Nanobody mutations against a phytase-like domain-containing protein

The target, a phytase-like domain-containing protein from Enterobacterales: MQSTLDIDGKSKKQARFTRLVSFDPATGKTAMYGYPIDGEAYSKNSDAKIGDIVAIDNQHLLLIEQGTNKNDAMRNLVYKVDLRPATELSAFDKPGDYPEFDDKKTLAQRGIKLAAKSLVVDLRQLGWQQEKAEGLALIDNRMLAVTNDNDFGVKAVMQNPVEGKKRKDYRVTDQGTLTVDDKPVATTIGLKPLKKPEVDSELWIVTLAEPLK

The starting nanobody (numbered sequentially, not by an antibody scheme): QVQLQESGGGLVQAGGSLKLSCTASGLTSDINAMGWFRQIARKKREFVASIILSLGYTNYLDSVKGRFIISRDDAKNTLYLQMNSLKPEDTAVYYCAAAPVAIIRRDRMLADYWGQGTQVTVSS

Computed backbone of the complex, before any changes:
Amino acid sequence: MQSTLDIDGKSKKQARFTRLVSFDPATGKTAMYGYPIDGEAYSKNSDAKIGDIVAIDNQHLLLIEQGTNKNDAMRNLVYKVDLRPATELSAFDKPGDYPEFDDKKTLAQRGIKLAAKSLVVDLRQLGWQQEKAEGLALIDNRMLAVTNDNDFGVKAVMQNPVEGKKRKDYRVTDQGTLTVDDKPVATTIGLKPLKKPEVDSELWIVTLAEPLK
Amino acid sequence: QVQLQESGGGLVQAGGSLKLSCTASGLTSDINAMGWFRQIARKKREFVASIILSLGYTNYLDSVKGRFIISRDDAKNTLYLQMNSLKPEDTAVYYCAAAPVAIIRRDRMLADYWGQGTQVTVSS
């Protein structure tokens, strides 16, 4: 994912939002949507970084916004992003006409809307002490994994698997449960680290009080 | 409110065993880690053992691995620490802890909630 645009070596600090780019492999099509950075929290908008992004569904994402705020305190925030109100931005591809540099009044006059976001978890409030959160995964509707080391691997493991069935025989419902031959099964999906963590590497498993969907 | 109460501490001779209990009340649905810490006199509190409730994954301080066993009874909301082959250096106040965030890392658990502690004294 992109940080804010830098058209002339100075404009990266002045851009008010960044673009999220989607790709649909079935159609080969791309789309662009504006993500509103928490601009008043930072000295420069370029201080905000996107750490990782994961899809909840076709219209909603989780992402990490992180960086040092105006008071030299680190932010590591997981947001739920709703793309439904956002204007598709691919047509705005000419230097000098990028909406990233418009104020709110000009954006409204142009009819350009950004994605909506709501805070899911503040990792610093939970005791995250690393500078960067580098990996984000959605385990289920109420459980996230966050790591400071992109090489820290986990694998899905089947709990109570159906005898004689393989992973390819399972389907996932809209509620995140499993079926085999269109019938519900007791099988669940767990997480297991691929190897013992290194001393400085952490994998956090965060249980949300409210489901994402 | 989450409340944790330890019991089972006491005096034991080296090589002996003790089983600590931690009775939990008011656990919210978002609690996913429980564990044990200890504090040796004039030192900072140190991690001993943890369990991730959603996964059953356990972790231990290296010096107690193979001697201590963490377990739980979900029906009684009780966490246990079976301590075997006790040594004088295991003498400490033992604390039960709980948190919504579970961490897979050596020698660490986040702890939001604490019990009052129970004294374990191992004589030589």

All structures and binding effects here are computed predictions rather than measurements.

Trial 1. S54H changes a CDR2 serine that rests against the target's M143. We'd expect this variant to bind more weakly than the baseline, which is the starting design. The histidine still touches M143 and adds a backbone hydrogen bond to target Q159, but binder V101 loses contact with target L126. The larger ring may shift how the nanobody sits.

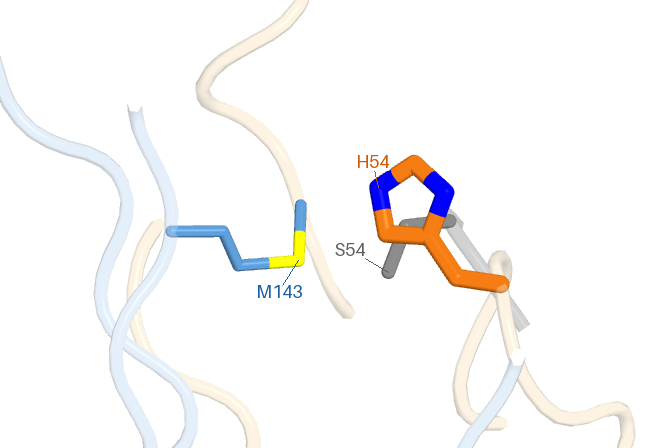
S54H beside target M143, with the old side chain in gray, the new one in orange and target residues in blue. Throughout, dashed lines are the polar contacts of just the one model drawn; some don't hold up in repeat predictions, and the text doesn't count them.

Trial 2. R105N replaces a CDR3 arginine that salt-bridges to the target's E202 and hydrogen-bonds to its V199 backbone. Versus the baseline, this variant is probably the stronger binder, and it becomes the new baseline. The asparagine stays against E202 and hydrogen-bonds to the target's L203 backbone, while binder R106 gains contacts with target S201 and E202. A short polar side chain seems to let its neighbor settle in, which may be worth more than the salt bridge.

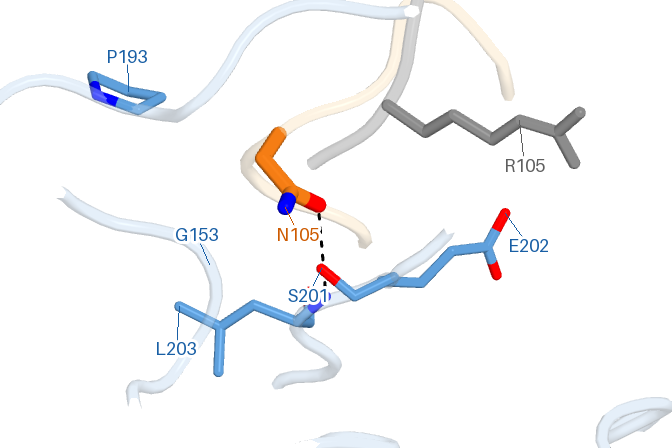
R105N with target S201, E202 and L203, the old binder overlaid on the new pose.

Trial 3. R106S shortens that neighbor, which lies against target K196 and E202 and hydrogen-bonds to the backbone of V199 and S201. The predicted verdict for binding is impairment. Serine only grazes E202, and binder N105 loses its packing there too. It is probably too short to reach across this target loop.

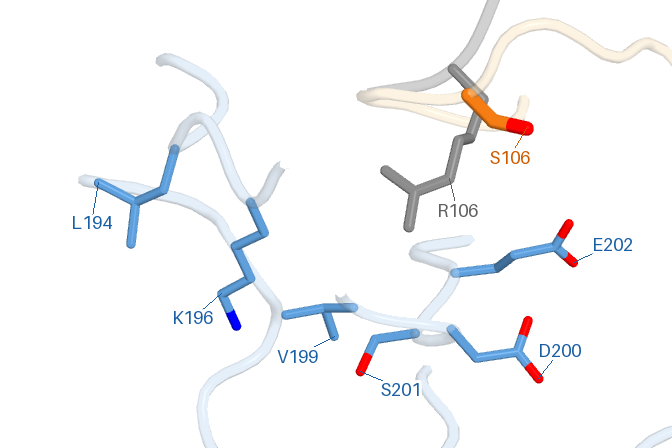
R106S near target K196, V199, S201 and E202.

Trial 4. R106Y puts an aromatic ring in place of the same arginine. The predicted hold on the target is looser. Tyrosine keeps both the packing and the backbone hydrogen bonds, so the contacts don't explain the loss. Like serine, though, it lacks a positive charge, which may matter beside the target's acidic D200 and E202.

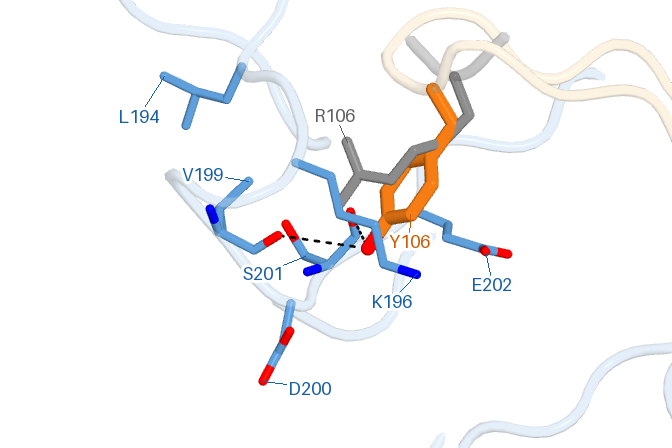
R106Y near target K196, V199, S201 and E202.

Trial 5. N32Q, V101P and D107E come together. In CDR1, N32 hydrogen-bonds to target T207; in CDR3, V101 packs against target L126 and W204, and D107 brushes K196. We'd expect much weaker binding than the baseline's. The variant has no reliable docked position. Proline could distort CDR3 just where it pairs with a target strand, but the mutations can't be judged separately.

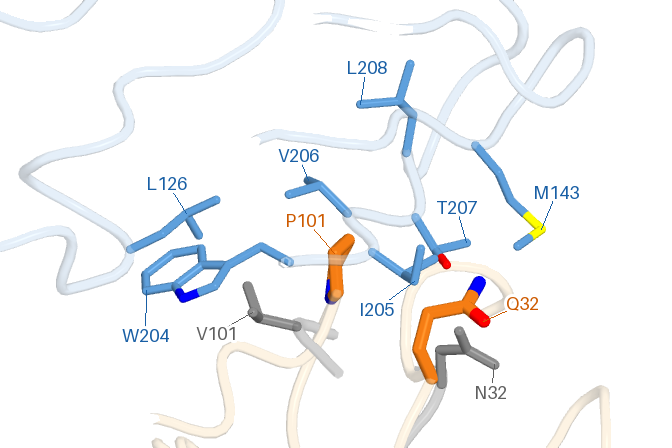
V101P and N32Q overlaid on the baseline pose, with target L126, W204 and T207.

Trial 6. R108E reverses the charge of a CDR3 residue that salt-bridges to target E202. This variant is probably a weaker binder than the baseline. The glutamate now sits near E202, and the likely repulsion is apparently not offset by binder R106 picking up a salt bridge there.

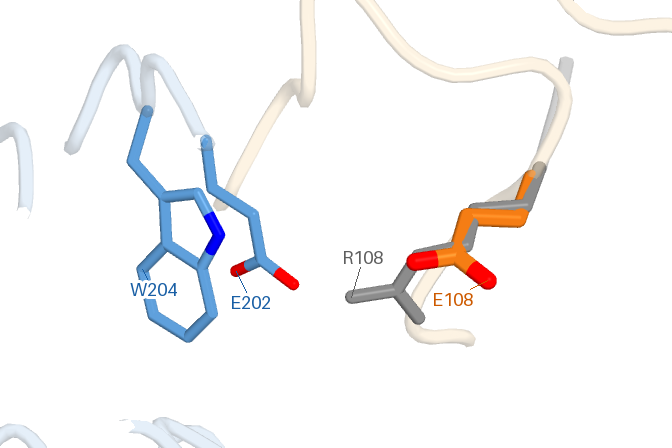
R108E beside target E202 and W204.

Trial 7. D30G, P100D and R108L alter a CDR1 aspartate lying against target T207, L208 and A209, a CDR3 proline skimming I205 to T207, and the arginine paired with E202. The predicted verdict is severe impairment, with no trustworthy pose. Leucine cannot form the salt bridge and glycine has no side chain to pack, so several losses may be adding up.

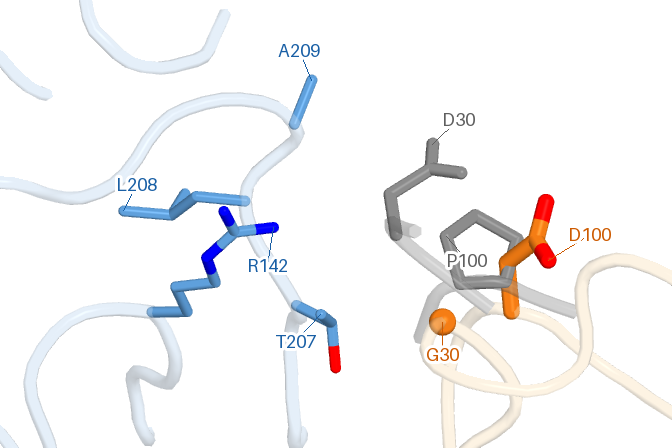
D30G and P100D, with target R142, T207, L208 and A209.

Trial 8. S54K returns to the serine against target M143. The modelled hold is much looser. Lysine still packs on M143 and the binder even gains contacts elsewhere, so the contacts give no clear cause. Taken with histidine, this suggests that larger, basic side chains fit poorly here, perhaps because target R142 is nearby.

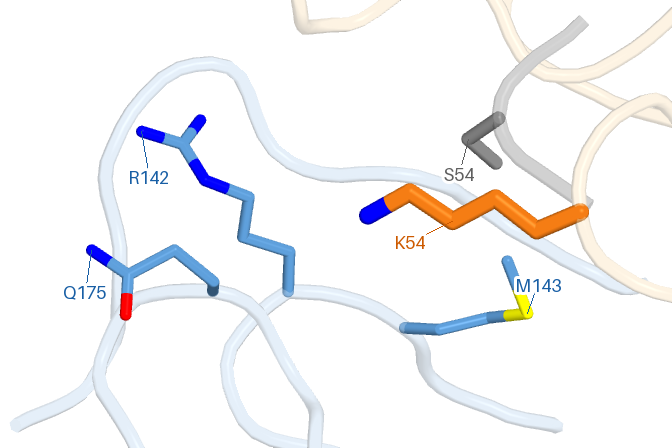
S54K with target R142, M143 and Q175.

Trial 9. P100R, I104N and N105R all fall in CDR3. P100 lightly touches target I205 to T207, I104 packs against L203 and I205 and pairs backbones with L203, and N105 contacts E202 and L203. We'd expect far weaker binding than the baseline's, and no dependable complex emerges. A polar asparagine between two greasy target residues is a plausible cause, as is undoing trial 2.

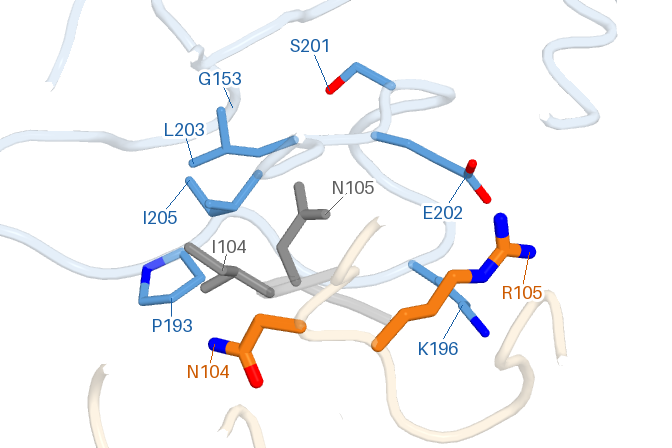
N105R and I104N overlaid on the baseline pose, with target E202, L203 and I205.

Trial 10. I104V trims one carbon from the isoleucine against target L203 and I205. Versus the baseline, this is probably the stronger binder, so it is carried forward. Valine keeps the same packing and backbone hydrogen bond, and binder L55 now reaches I205. The smaller side chain may allow a closer fit while keeping the β-branched shape that suits strand pairing.

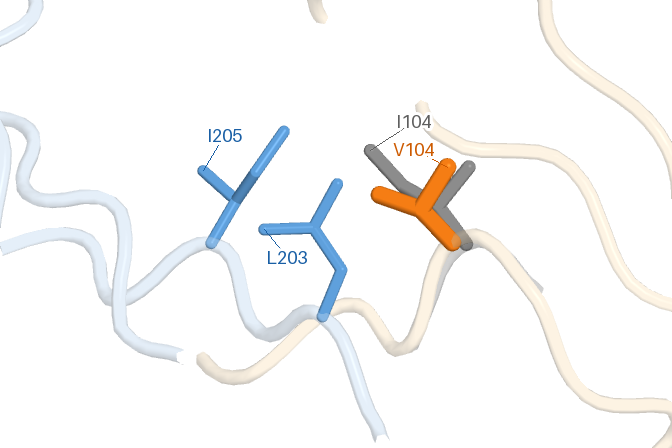
I104V against target L203 and I205.

Trial 11. D30E, S54T and R106L touch all three CDRs. D30 rests on target T207 and A209, S54 on M143, and R106 packs on E202 while hydrogen-bonding to the backbone from V199 to S201. The computed verdict is major impairment, with no convincing pose. Leucine has neither arginine's charge nor its hydrogen-bond donors, making it a suspect, though its effect isn't isolated.

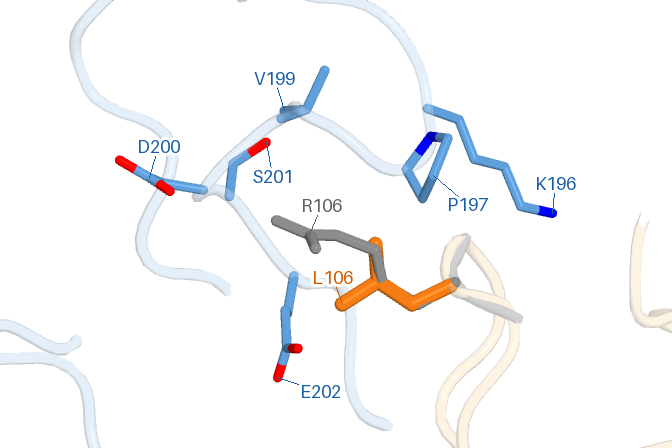
R106L overlaid on the baseline pose, with target V199, D200, S201 and E202.

Trial 12. N105R alone replaces the asparagine that packs on target E202 and now hydrogen-bonds to the backbone of both S201 and L203. The predicted hold is looser. Arginine gives up those bonds to lie against target P193, and binder L110 loses contact with target G127. As in trial 2, the compact amide appears to fit this stretch of backbone better.

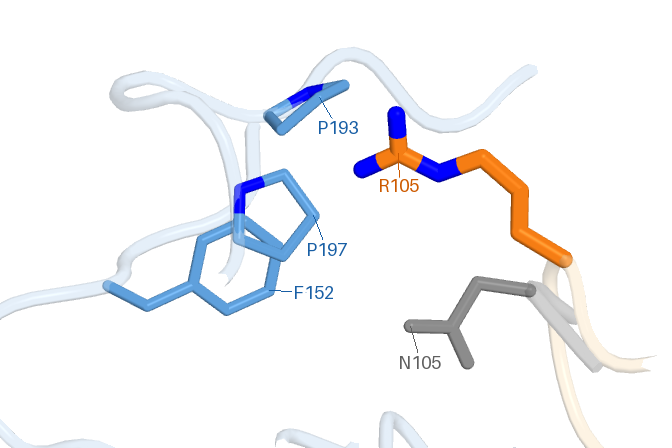
N105R with target F152, P193 and P197, the old binder overlaid on the new pose.

Trial 13. V101I, A102G and N105R change the valine on target L126 and W204, the alanine whose backbone pairs with I205, and that same asparagine. We'd expect much weaker binding than the baseline's. I101 and G102 keep their predecessors' contacts, but R105 turns toward target F152 and G153, and binder V104 loses its packing on I205. The drop exceeds that of N105R alone, so the other mutations probably contribute, perhaps through glycine loosening the paired strand.

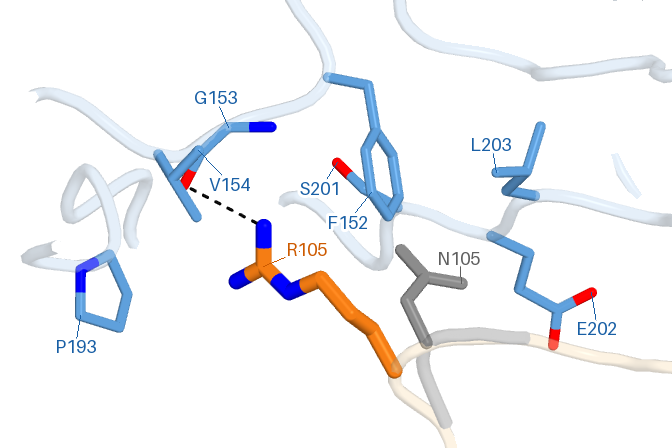
N105R with target F152, G153, S201 and L203.

Trial 14. N32T, I52V and P100R change residues with little grip: N32 grazes target M143, I205 and T207, I52 in CDR2 has no steady contact, and P100 skims I205 to T207. This variant is probably a stronger binder than the baseline, and all three mutations are kept. T32 packs on I205 and hydrogen-bonds to the side chain and backbone of T207, V52 just reaches I205, and R100 lies against target L126. Binder L55 takes over the M143 contact from S54. Firmer contacts along the strand may explain the gain, but no single mutation can be credited.

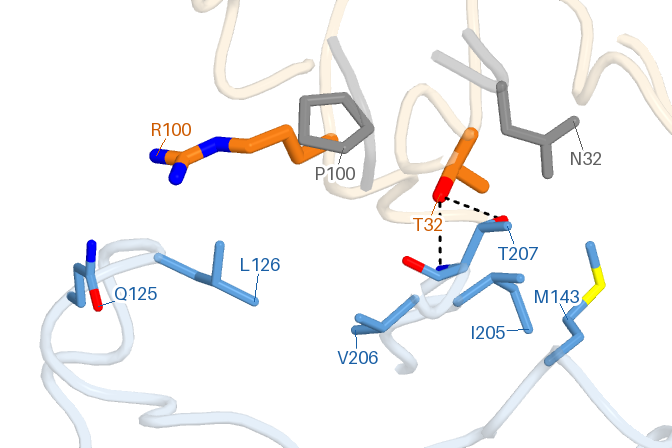
P100R and N32T with target L126, I205 and T207.

Trial 15. L55E, V101L and V104K replace the binder's hydrophobic contacts with target M143, with L126 and W204, and with P193, L203 and I205, respectively. The predicted verdict is severe impairment, and the binder can't be placed with confidence. Burying charges against nonpolar surfaces is a likely cost, leaving the effect of V101L unknown.

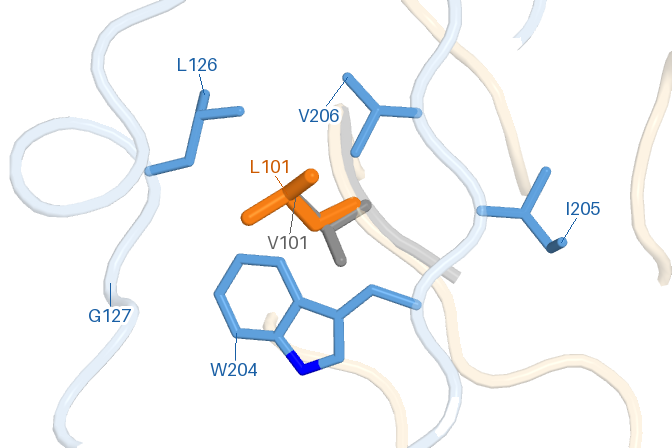
V101L overlaid on the baseline pose, with target L126, W204 and V206.

Trial 16. T32I swaps out the threonine that packs on target I205 and hydrogen-bonds to T207. The expected hold is looser. Isoleucine packs along I205, V206 and T207 but loses the hydrogen bonds, and binder S29 drops its backbone bond to target R142. The hydroxyl seems more useful than added hydrophobic bulk.

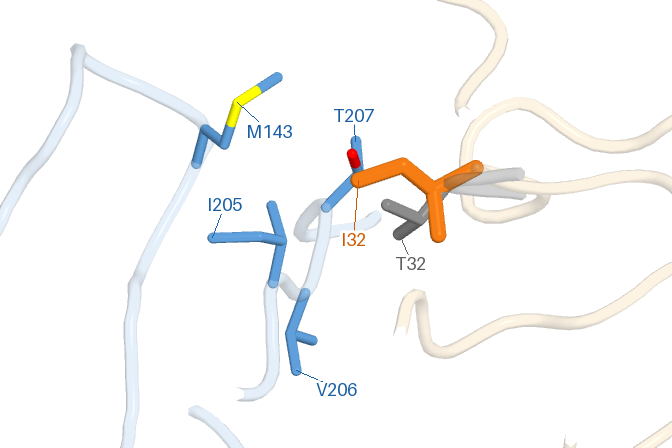
T32I against target I205, V206 and T207.

Trial 17. L55M, V101F and N105L alter the binder's contacts with target M143, with L126 and W204, and with S201 to L203. We'd expect far weaker binding than the baseline's, and the pose is too uncertain to read. Phenylalanine may crowd W204, and leucine can't supply asparagine's side-chain hydrogen bonds, but either explanation is tentative.

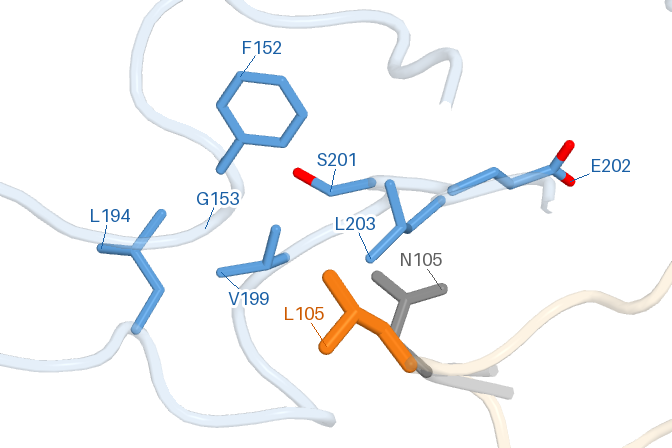
N105L with target S201, E202 and L203.

Trial 18. I103S replaces a CDR3 isoleucine packed against target E202 and W204. Versus the baseline, this is probably the weaker binder. Serine hydrogen-bonds to E202 but leaves W204, and binder L110 loses contact with target G127. Covering the tryptophan appears to matter more than the new polar contacts, which include a salt bridge from binder R106 to E202.

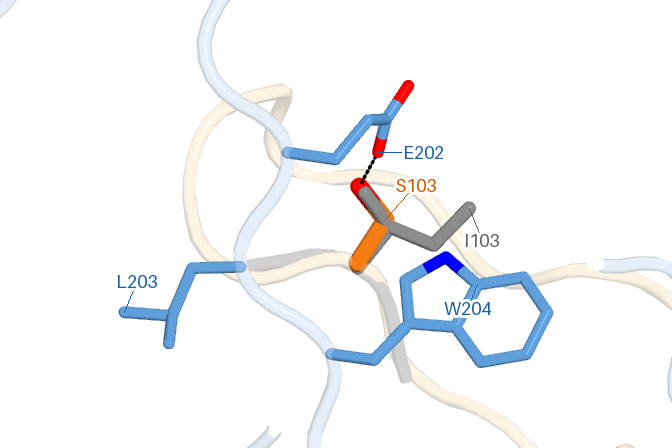
I103S beside target E202, L203 and W204.

The best design overall comes from trial 14 and carries N32T, I52V, P100R, I104V and R105N. It has a confidently modelled interface and is predicted to bind far better than the starting nanobody.

Its sequence: QVQLQESGGGLVQAGGSLKLSCTASGLTSDITAMGWFRQIARKKREFVASIVLSLGYTNYLDSVKGRFIISRDDAKNTLYLQMNSLKPEDTAVYYCAAARVAIVNRDRMLADYWGQGTQVTVSS

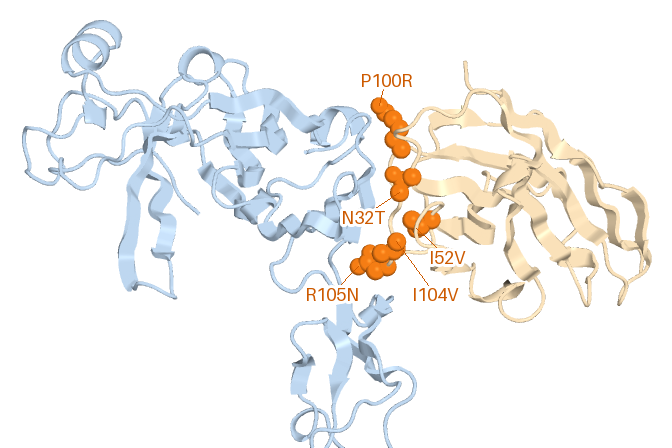
The final complex, with the target in pale blue, the binder in pale orange and side chains that differ from the start as orange spheres.

For this target, the predictions favor a CDR3 that pairs with the strand around L203 to I205 through the backbones of binder A102 and V104. The side chains there should be moderate in size and hydrophobic: V101 against target L126 and W204, I103 over W204, and V104, preferred to isoleucine, against L203 and I205.

On either side, they favor well-placed polar groups. Binder N105 and R106 hydrogen-bond to the target backbone between V199 and L203, R108 supplies a positive charge for target E202, and T32 offers a hydroxyl to target T207. V52 and R100 belong to the best design, but their individual value is untested.

The predictions argue against large basic residues at binder position 54, arginine at 105, serine or tyrosine at 106, a negative charge at 108, and the loss of either the hydrophobic side chain at 103 or the hydroxyl at 32. An added hydrogen bond or salt bridge is not enough on its own, since several variants gain one and are still predicted to bind more weakly.